# Tuning a minibinder against a dinoflagellate PUB domain protein

The target is a PUB domain-containing protein from Dinophyceae, and the sequence may cover just one domain.

Target sequence: MAAADGGSTGVLAESLSTMGSQPWEVQEVCYGALLKLLGNVVRNPGEAKFRSIKRGNAAIKAKVLDCPGGVGLLLAAGFVEEPEVYVLPESAPLDLVQTALDQLQSHATAKSDANFRAERDAKLAKEKAIDAKLASFGGFARGVHKLGSGNTPPADVQSTDAAGSVATEPK

The binder has 67 residues, with two helices facing the target.

Starting sequence: SDDEEDDYLASFENDEESEKLYKIAKSSVEEFYDKERKKLKSEEARLLLEDFTLPIRNALYQFFITQ

Here is the predicted structure of the unmutated complex.
């Protein structure tokens, strides 16, 4: 029933999705800051200083407030917006903070894994493109030629200096 | 000067040093993956290396955010 709730659960999901659409460097920093902010509340429920986040704090602003979805995550955790602070009222259920913390943690881990896979896929695609070019010169690994009918890539590479050129490798 | 420094310290204690350590450790794991991947001849072996590397990156991130 969480998807149909439309309350803080819906805001939480939308905030995570919005943060997740940001550049990795931006979202990574935001996740770290939010996990510390929310974690401090959960680990120290009697400490009033952790329930108040100054909107003018430069580090928090740069890491969380300026990241799309960051404010939404605080609101979903139960923080209330005031003119100069976001405050977690003493009446706010800590279970709501814990839920936001747990979901943020799972989301951040998934995004870190996705970023690694994206980097790996880019490296593999680059290597496959290099192998395909090498195979088209040698004609050895036909399976690498799944680029359609590019049957004269050496001519493309050598065409400017291959006026009369022959593949004269005596191999 | 005011509450701003206290809020920053409470929220981001060890943040700068932890970020440096995390980035160094992450780069080391990525460099290890990149070097070892190039030595492997089979796709199966590369998939096993990836299965090893992803949990290490995840553990480093978990360590960074739970300090």

The target's site is mostly helical, taking in residues from Trp24 to Lys63 and from Gln105 to Asp131. All structures and outcomes here are computed, with effects on binding judged from how the modelled complexes score.

Each step mutates the baseline, the best design so far. Mutations are always in the binder, and target residues are marked as such.

## Step 1: Asp34 to Val, Glu50 to Asp, Tyr61 to Phe

Problem: How do these mutations, spread over both helices, affect the starting design?

Solution: The prediction is essentially unchanged, so the baseline stays. Val34 trades a salt bridge to target Lys123 for packing, and Asp50 gives up the bridge to target Arg120. In a shifted pose, Phe61 adds contact with target Trp24, Thr109 and Ser112. Gains and losses may cancel.

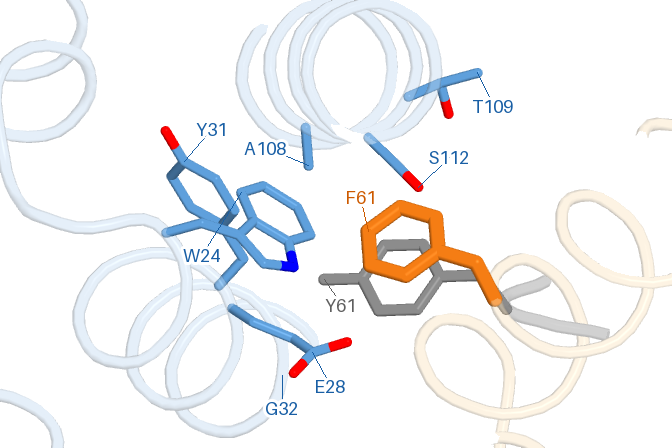
Tyr61 to Phe near target Trp24, Ala108 and Ser112, with the old side chain gray, the new one orange and target residues blue. Here and below, any dashes link polar atoms that lie close in one sampled model; a bond that most other predictions lack is treated as absent in the text.

## Step 2: Glu19 to Gln, Lys38 to Arg, Glu50 to Asp

Problem: What follows from three conservative substitutions?

Solution: The variant scores below the baseline. Glu19 and Glu50 had formed salt bridges with target Lys63 and Arg120, while Lys38 only grazed target Glu127. The new complex cannot be placed reliably, leaving the cause open.

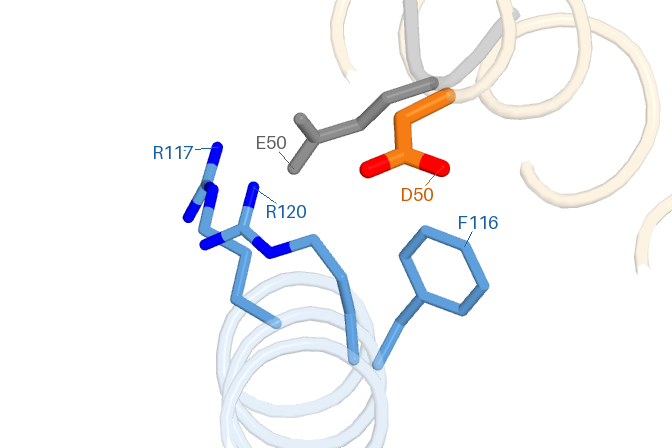
Glu50 to Asp, overlaid on the earlier pose, near target Arg117 and Arg120.

## Step 3: Glu30 to Ile, Glu31 to Asp, Phe64 to Lys

Problem: What happens when one acid turns hydrophobic, another shortens and an aromatic gains a charge?

Solution: The modelled interface improves, and this becomes the baseline. Glu30 sat near the like-charged target Glu119; Ile30 packs against that residue and target Phe116. Positions 31 and 64, previously without steady partners, now bridge to target Lys123 and touch target Glu28, respectively. Relieved repulsion plausibly helps, but the pose shifts and no mutation is isolated.

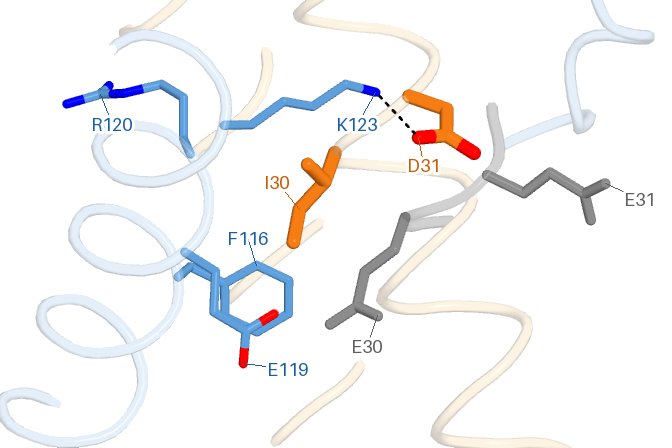
Glu30 to Ile and Glu31 to Asp beside target Phe116, Glu119 and Lys123.

## Step 4: Asn14 to Gln, Glu50 to Lys

Problem: How does a longer amide fare alongside a charge reversal?

Solution: It comes out far behind in the prediction, with no dependable pose. Asn14 had hydrogen-bonded to target Lys63, and Glu50 had paired with target Arg117 and Arg120. Lysine would probably repel those arginines, though Gln14 may also contribute.

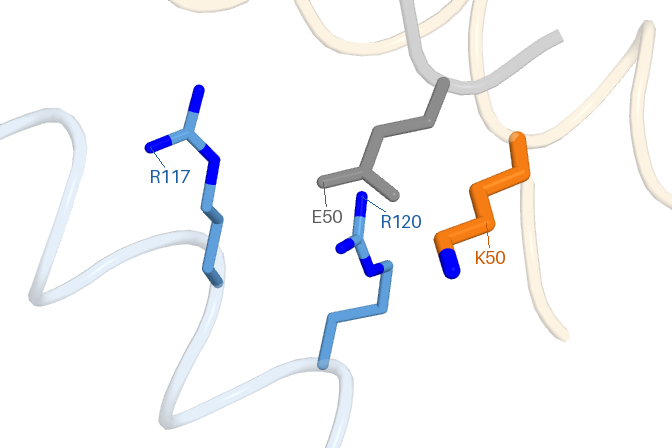
Glu50 to Lys near target Arg117 and Arg120.

## Step 5: Ile30 to Thr, Lys35 to Ile

Problem: What if the first helix loses one isoleucine and gains another?

Solution: The pair is predicted to impair binding severely, and placement becomes uncertain. Lys35 had no steady partner, whereas Ile30 lay against target Phe116 and Glu119. Smaller, polar threonine is therefore the likelier suspect.

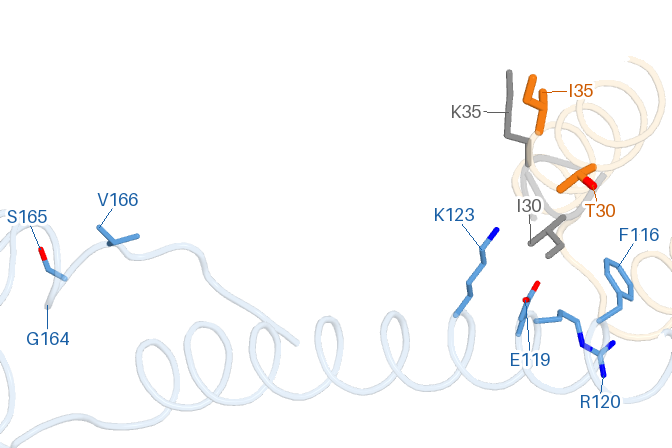
Ile30 to Thr and Lys35 to Ile, with target Phe116, Glu119, Arg120 and Lys123.

## Step 6: Arg57 to Asn

Problem: What does a short, neutral side chain do here in the second helix?

Solution: It scores above the baseline and is carried forward. Arg57 bridged to target Asp113 but sat close to target Arg117 and Arg120. Asn57 keeps contact with target Phe116 and hydrogen-bonds to target Ser112, while binder Asn58 now bonds to target Asp113. Removing repulsion and adding hydrogen bonds apparently outweighs the lost salt bridge.

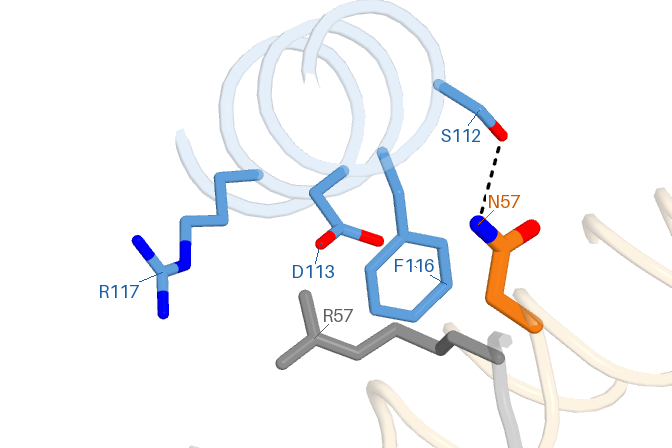
Arg57 to Asn among target Ser112, Asp113, Phe116 and Arg117.

## Step 7: Tyr8 to Lys, Asn57 to Tyr, Asn58 to His

Problem: How does removing a ring from the first helix and adding rings to the second turn out?

Solution: The modelled interface deteriorates sharply. Lys8 retains contact with target Phe50 but loses the tyrosine's hydrogen bond to target Asn40. Tyr57 touches target Ser112 without bonding to it, while His58 keeps the bond to target Asp113. The pose shifts, perhaps to accommodate the added bulk.

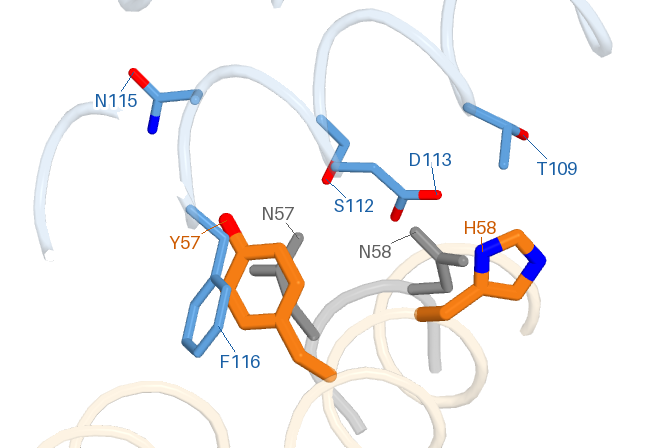
Asn57 to Tyr and Asn58 to His near target Ser112, Asp113 and Phe116.

## Step 8: Tyr8 to Leu, Phe12 to Lys

Problem: What comes of replacing two aromatics early in the first helix?

Solution: The result is inferior by the score. Leu8 still reaches target Phe50 and Asn40, but Lys12 abandons the phenylalanine's packing against target Ala33, Lys36, Leu37 and Ile60. Binder Leu9 moves onto much of that patch, which probably suits a charged side chain poorly.

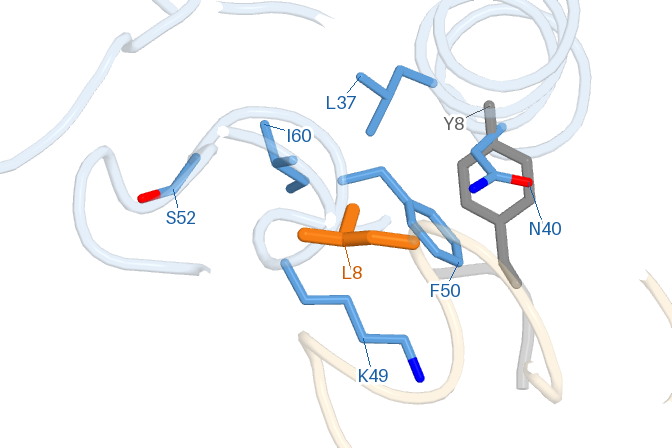
Tyr8 to Leu near target Leu37, Asn40 and Phe50, with the old binder overlaid on the new pose.

## Step 9: Tyr61 to Phe

Problem: What is this second-helix hydroxyl worth?

Solution: The two designs score about level, and tyrosine stays. Phe61 keeps contact with target Ala108 and Ser112 and loses target Trp24, at no evident cost here.

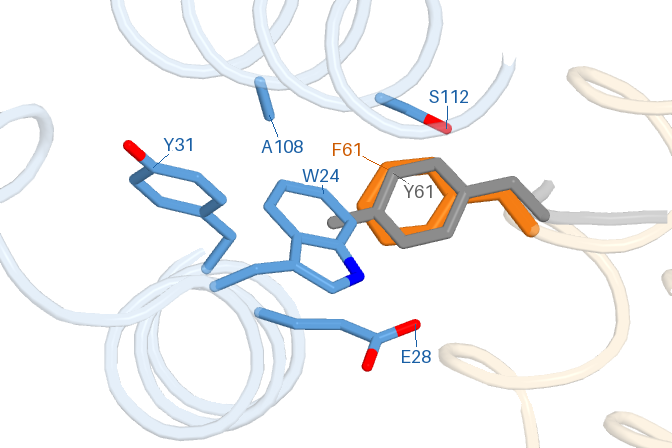
Tyr61 to Phe beside target Trp24, Ala108 and Ser112.

## Step 10: Lys41 to Phe, Glu50 to Asp

Problem: How does an aromatic in the loop combine with a shorter acid?

Solution: The pair comes out ahead in the prediction and becomes the baseline. Its own contacts do not explain why: position 41 has no steady partner before or after, and Asp50 draws back from target Arg120. Elsewhere, binder Asp6 and Asp7 gain salt bridges to target Lys54 and Lys49.

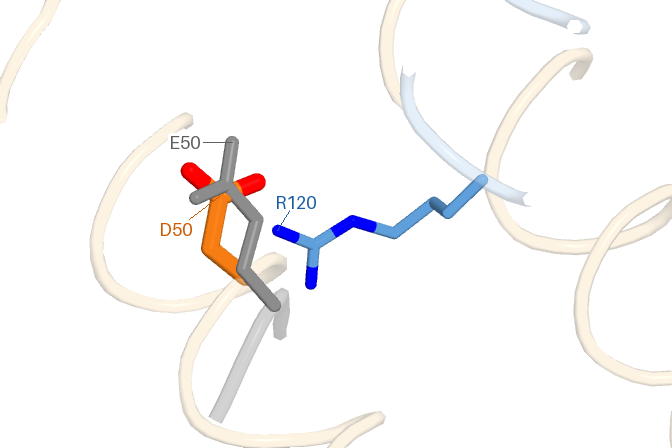
Glu50 to Asp beside target Arg120.

## Step 11: Leu9 to Asn, Tyr61 to Leu

Problem: What results from a polar residue at 9 and an aliphatic one at 61?

Solution: The design scores far below the baseline. Asn9 swaps packing on target Asn57 for a backbone hydrogen bond. Tyr61 had covered target Trp24, Ala108, Thr109 and Ser112, whereas leucine merely brushes the serine. Losing the broad ring may be the main cost.

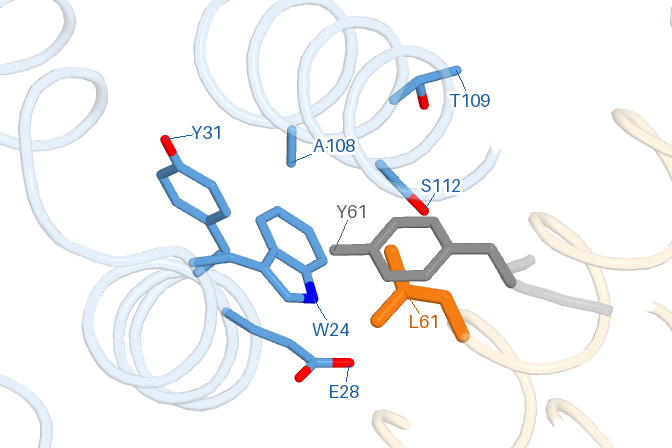
Tyr61 to Leu near target Trp24, Ala108, Thr109 and Ser112.

## Step 12: Tyr33 to Lys, Asp34 to Ile

Problem: How do these neighboring first-helix mutations fare?

Solution: Predicted binding is greatly impaired, and no trustworthy arrangement emerges. Tyr33 had rested on target Arg120, and Asp34 on target Lys123. Lys33 could repel the arginine, but its effect cannot be separated from that of Ile34.

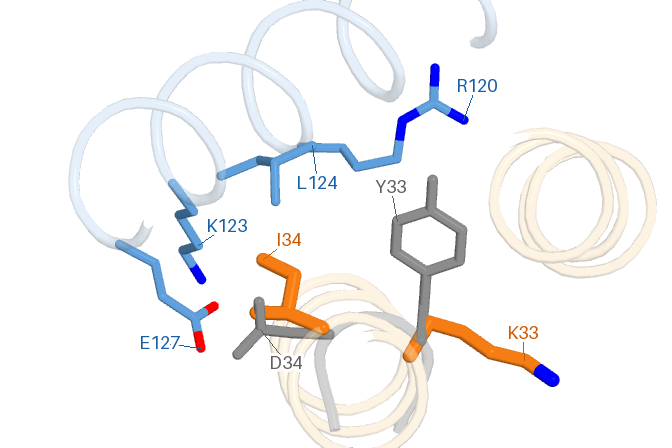
Tyr33 to Lys and Asp34 to Ile near target Arg120, Lys123 and Glu127.

## Step 13: Leu9 to Ala, Tyr33 to Asn

Problem: What happens when two first-helix side chains shrink?

Solution: The modelled interface deteriorates. Ala9 scarcely reaches target Asn57, where leucine had packed. Asn33 still touches target Arg120, though with less surface to offer. The salt bridges from binder Asp6 and Asp7 also disappear, so several losses may add up.

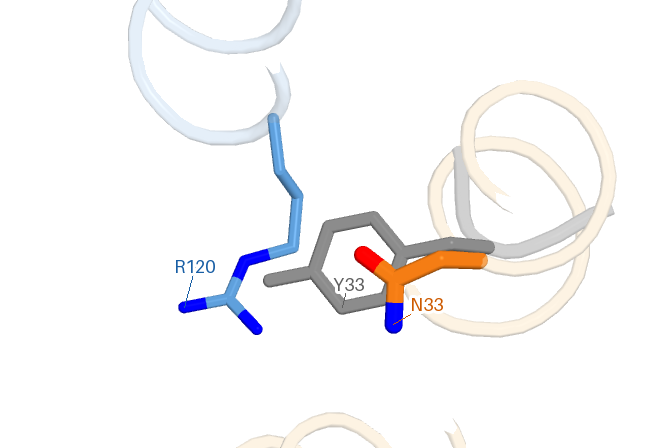
Tyr33 to Asn beside target Arg120, with the old binder overlaid on the new pose.

## Step 14: Glu19 to Arg, Lys26 to His, Ile65 to Leu

Problem: What do two charge changes and an isomer swap produce?

Solution: The variant is far inferior by the score, and its pose is unresolved. Glu19 had sat near target Glu28, so arginine might seem suitable. However, histidine would likely forfeit Lys26's salt bridge to target Glu119, and leucine could disturb Ile65's fit against target Leu35 and Gln105.

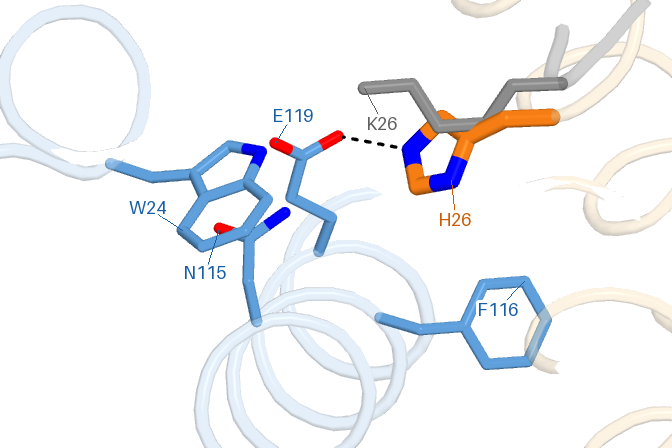
Lys26 to His near target Phe116 and Glu119.

## Step 15: Asp34 to Val

Problem: How does this mutation from step 1 behave alone?

Solution: It falls behind in the prediction. Valine removes an acid near target Glu127 and extends packing from target Lys123 to Leu124 and Glu127, which looks favorable. The cost may lie farther off, where binder Asp6, Tyr8 and Ser11 lose contacts with target Lys54, Ile53 and Asn40, respectively.

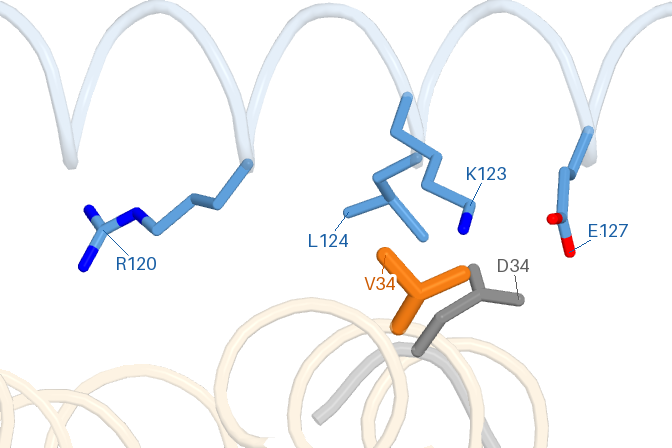
Asp34 to Val against target Lys123, Leu124 and Glu127.

## Step 16: Tyr22 to Leu, Val29 to Leu, Gln62 to Asp

Problem: What is the effect of two leucines and a new acid?

Solution: The score drops far below the baseline's, and the binder's position is unclear. Tyr22 had hydrogen-bonded to target Ser112, Val29 had touched target Phe116, and Gln62 had bonded to target Gln105 and Thr109. Leucine lacks the hydroxyl and aspartate lacks glutamine's donor group, so lost hydrogen bonds are a plausible cause.

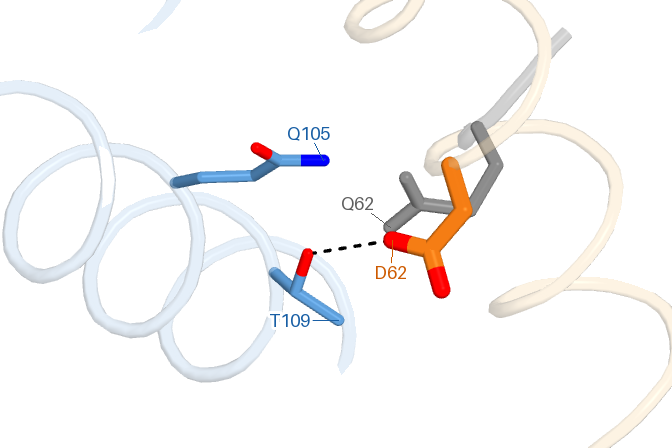
Gln62 to Asp beside target Gln105 and Thr109.

## Step 17: Tyr61 to Phe

Problem: What does the mutation from step 9 do on the present baseline?

Solution: This time the modelled interface deteriorates greatly. Phe61 again loses target Trp24, which alone cannot explain the difference. Binder Ser11 also loses contact with target Lys36 and Asn40, and binder Lys26 stops packing on target Glu119. The outcome seems to depend on the surrounding sequence.

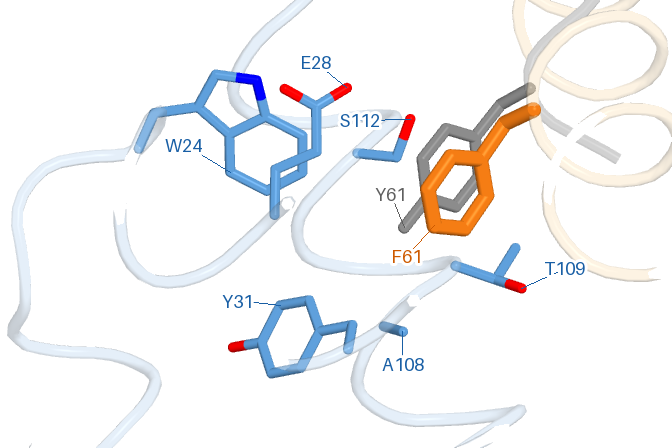
Tyr61 to Phe near target Trp24, Ala108, Thr109 and Ser112.

## Step 18: Arg37 to Ala

Problem: What does trimming this first-helix arginine do?

Solution: It is predicted to impair binding substantially. Arg37 packed against target Leu124, which alanine hardly reaches, and binder Ser11 and Lys26 lose contacts too. The arginine's long chain probably serves as a packing surface.

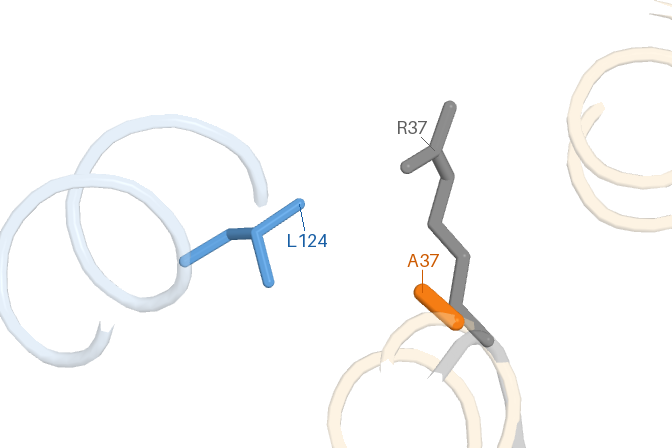
Arg37 to Ala beside target Leu124.

## Step 19: Ser11 to Tyr, Asp34 to Val

Problem: How does Val34 fare together with a new aromatic?

Solution: The pair is superior by the score and is kept. Tyr11 preserves serine's hydrogen bonds with target Lys36 and Asn40 and adds packing on target Asn40 and Phe50. Val34 makes the same contacts as in step 15. Since valine alone scored below this same baseline, the gain points to Tyr11, at least in Val34's company.

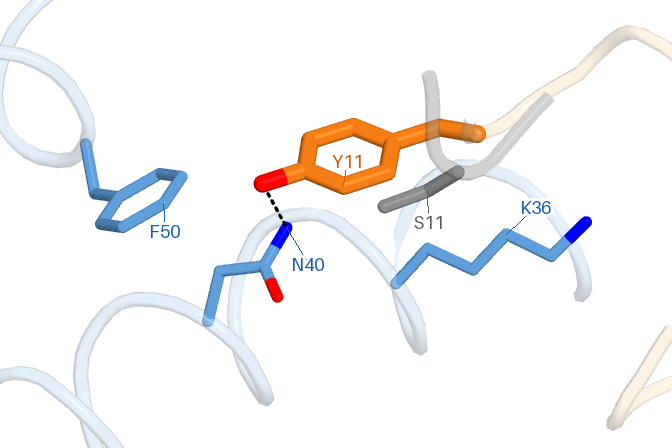
Ser11 to Tyr beside target Lys36, Asn40 and Phe50.

## What the target wants from a binder

The best design comes from step 19, scoring far above the start with a confidently predicted interface. It carries Tyr11, Ile30, Asp31, Val34, Phe41, Asp50, Asn57 and Lys64.

Final sequence: SDDEEDDYLAYFENDEESEKLYKIAKSSVIDFYVKERKKLFSEEARLLLDDFTLPINNALYQFKITQ

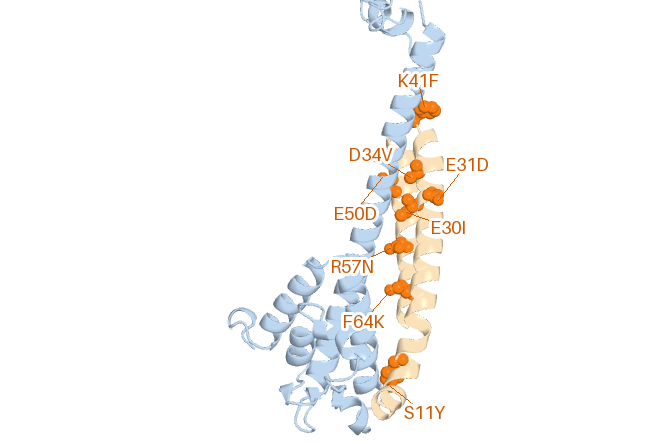
The final complex, with the target pale blue, the binder pale orange and side chains that differ from the start as orange spheres.

The predictions favor aromatics at binder positions 8, 11 and 12, covering the patch around target Leu37, Phe50 and Ile60. Tyrosine is the most dependable choice at 61, beside target Trp24 and Ala108. Along the target helix bearing Phe116, Arg120 and Leu124, they favor packing from Val29, Ile30, Tyr33 and Leu54, and a long side chain at 37.

Among polar positions, they favor a small, neutral hydrogen-bonding residue at 57. The best model also bonds binder Tyr22 to target Ser112 and binder Gln62 to target Gln105 and Thr109. Its salt bridges include binder Lys26 with target Glu119, binder Asp31 with target Lys123, and binder Lys64 with target Glu28.

The predictions argue against arginine at 57, alanine at 37 and Val34 without Tyr11. More tentatively, because the mutations came in groups, they disfavor lysine at 12, 33 or 50, glutamate or threonine at 30, and leucine at 61.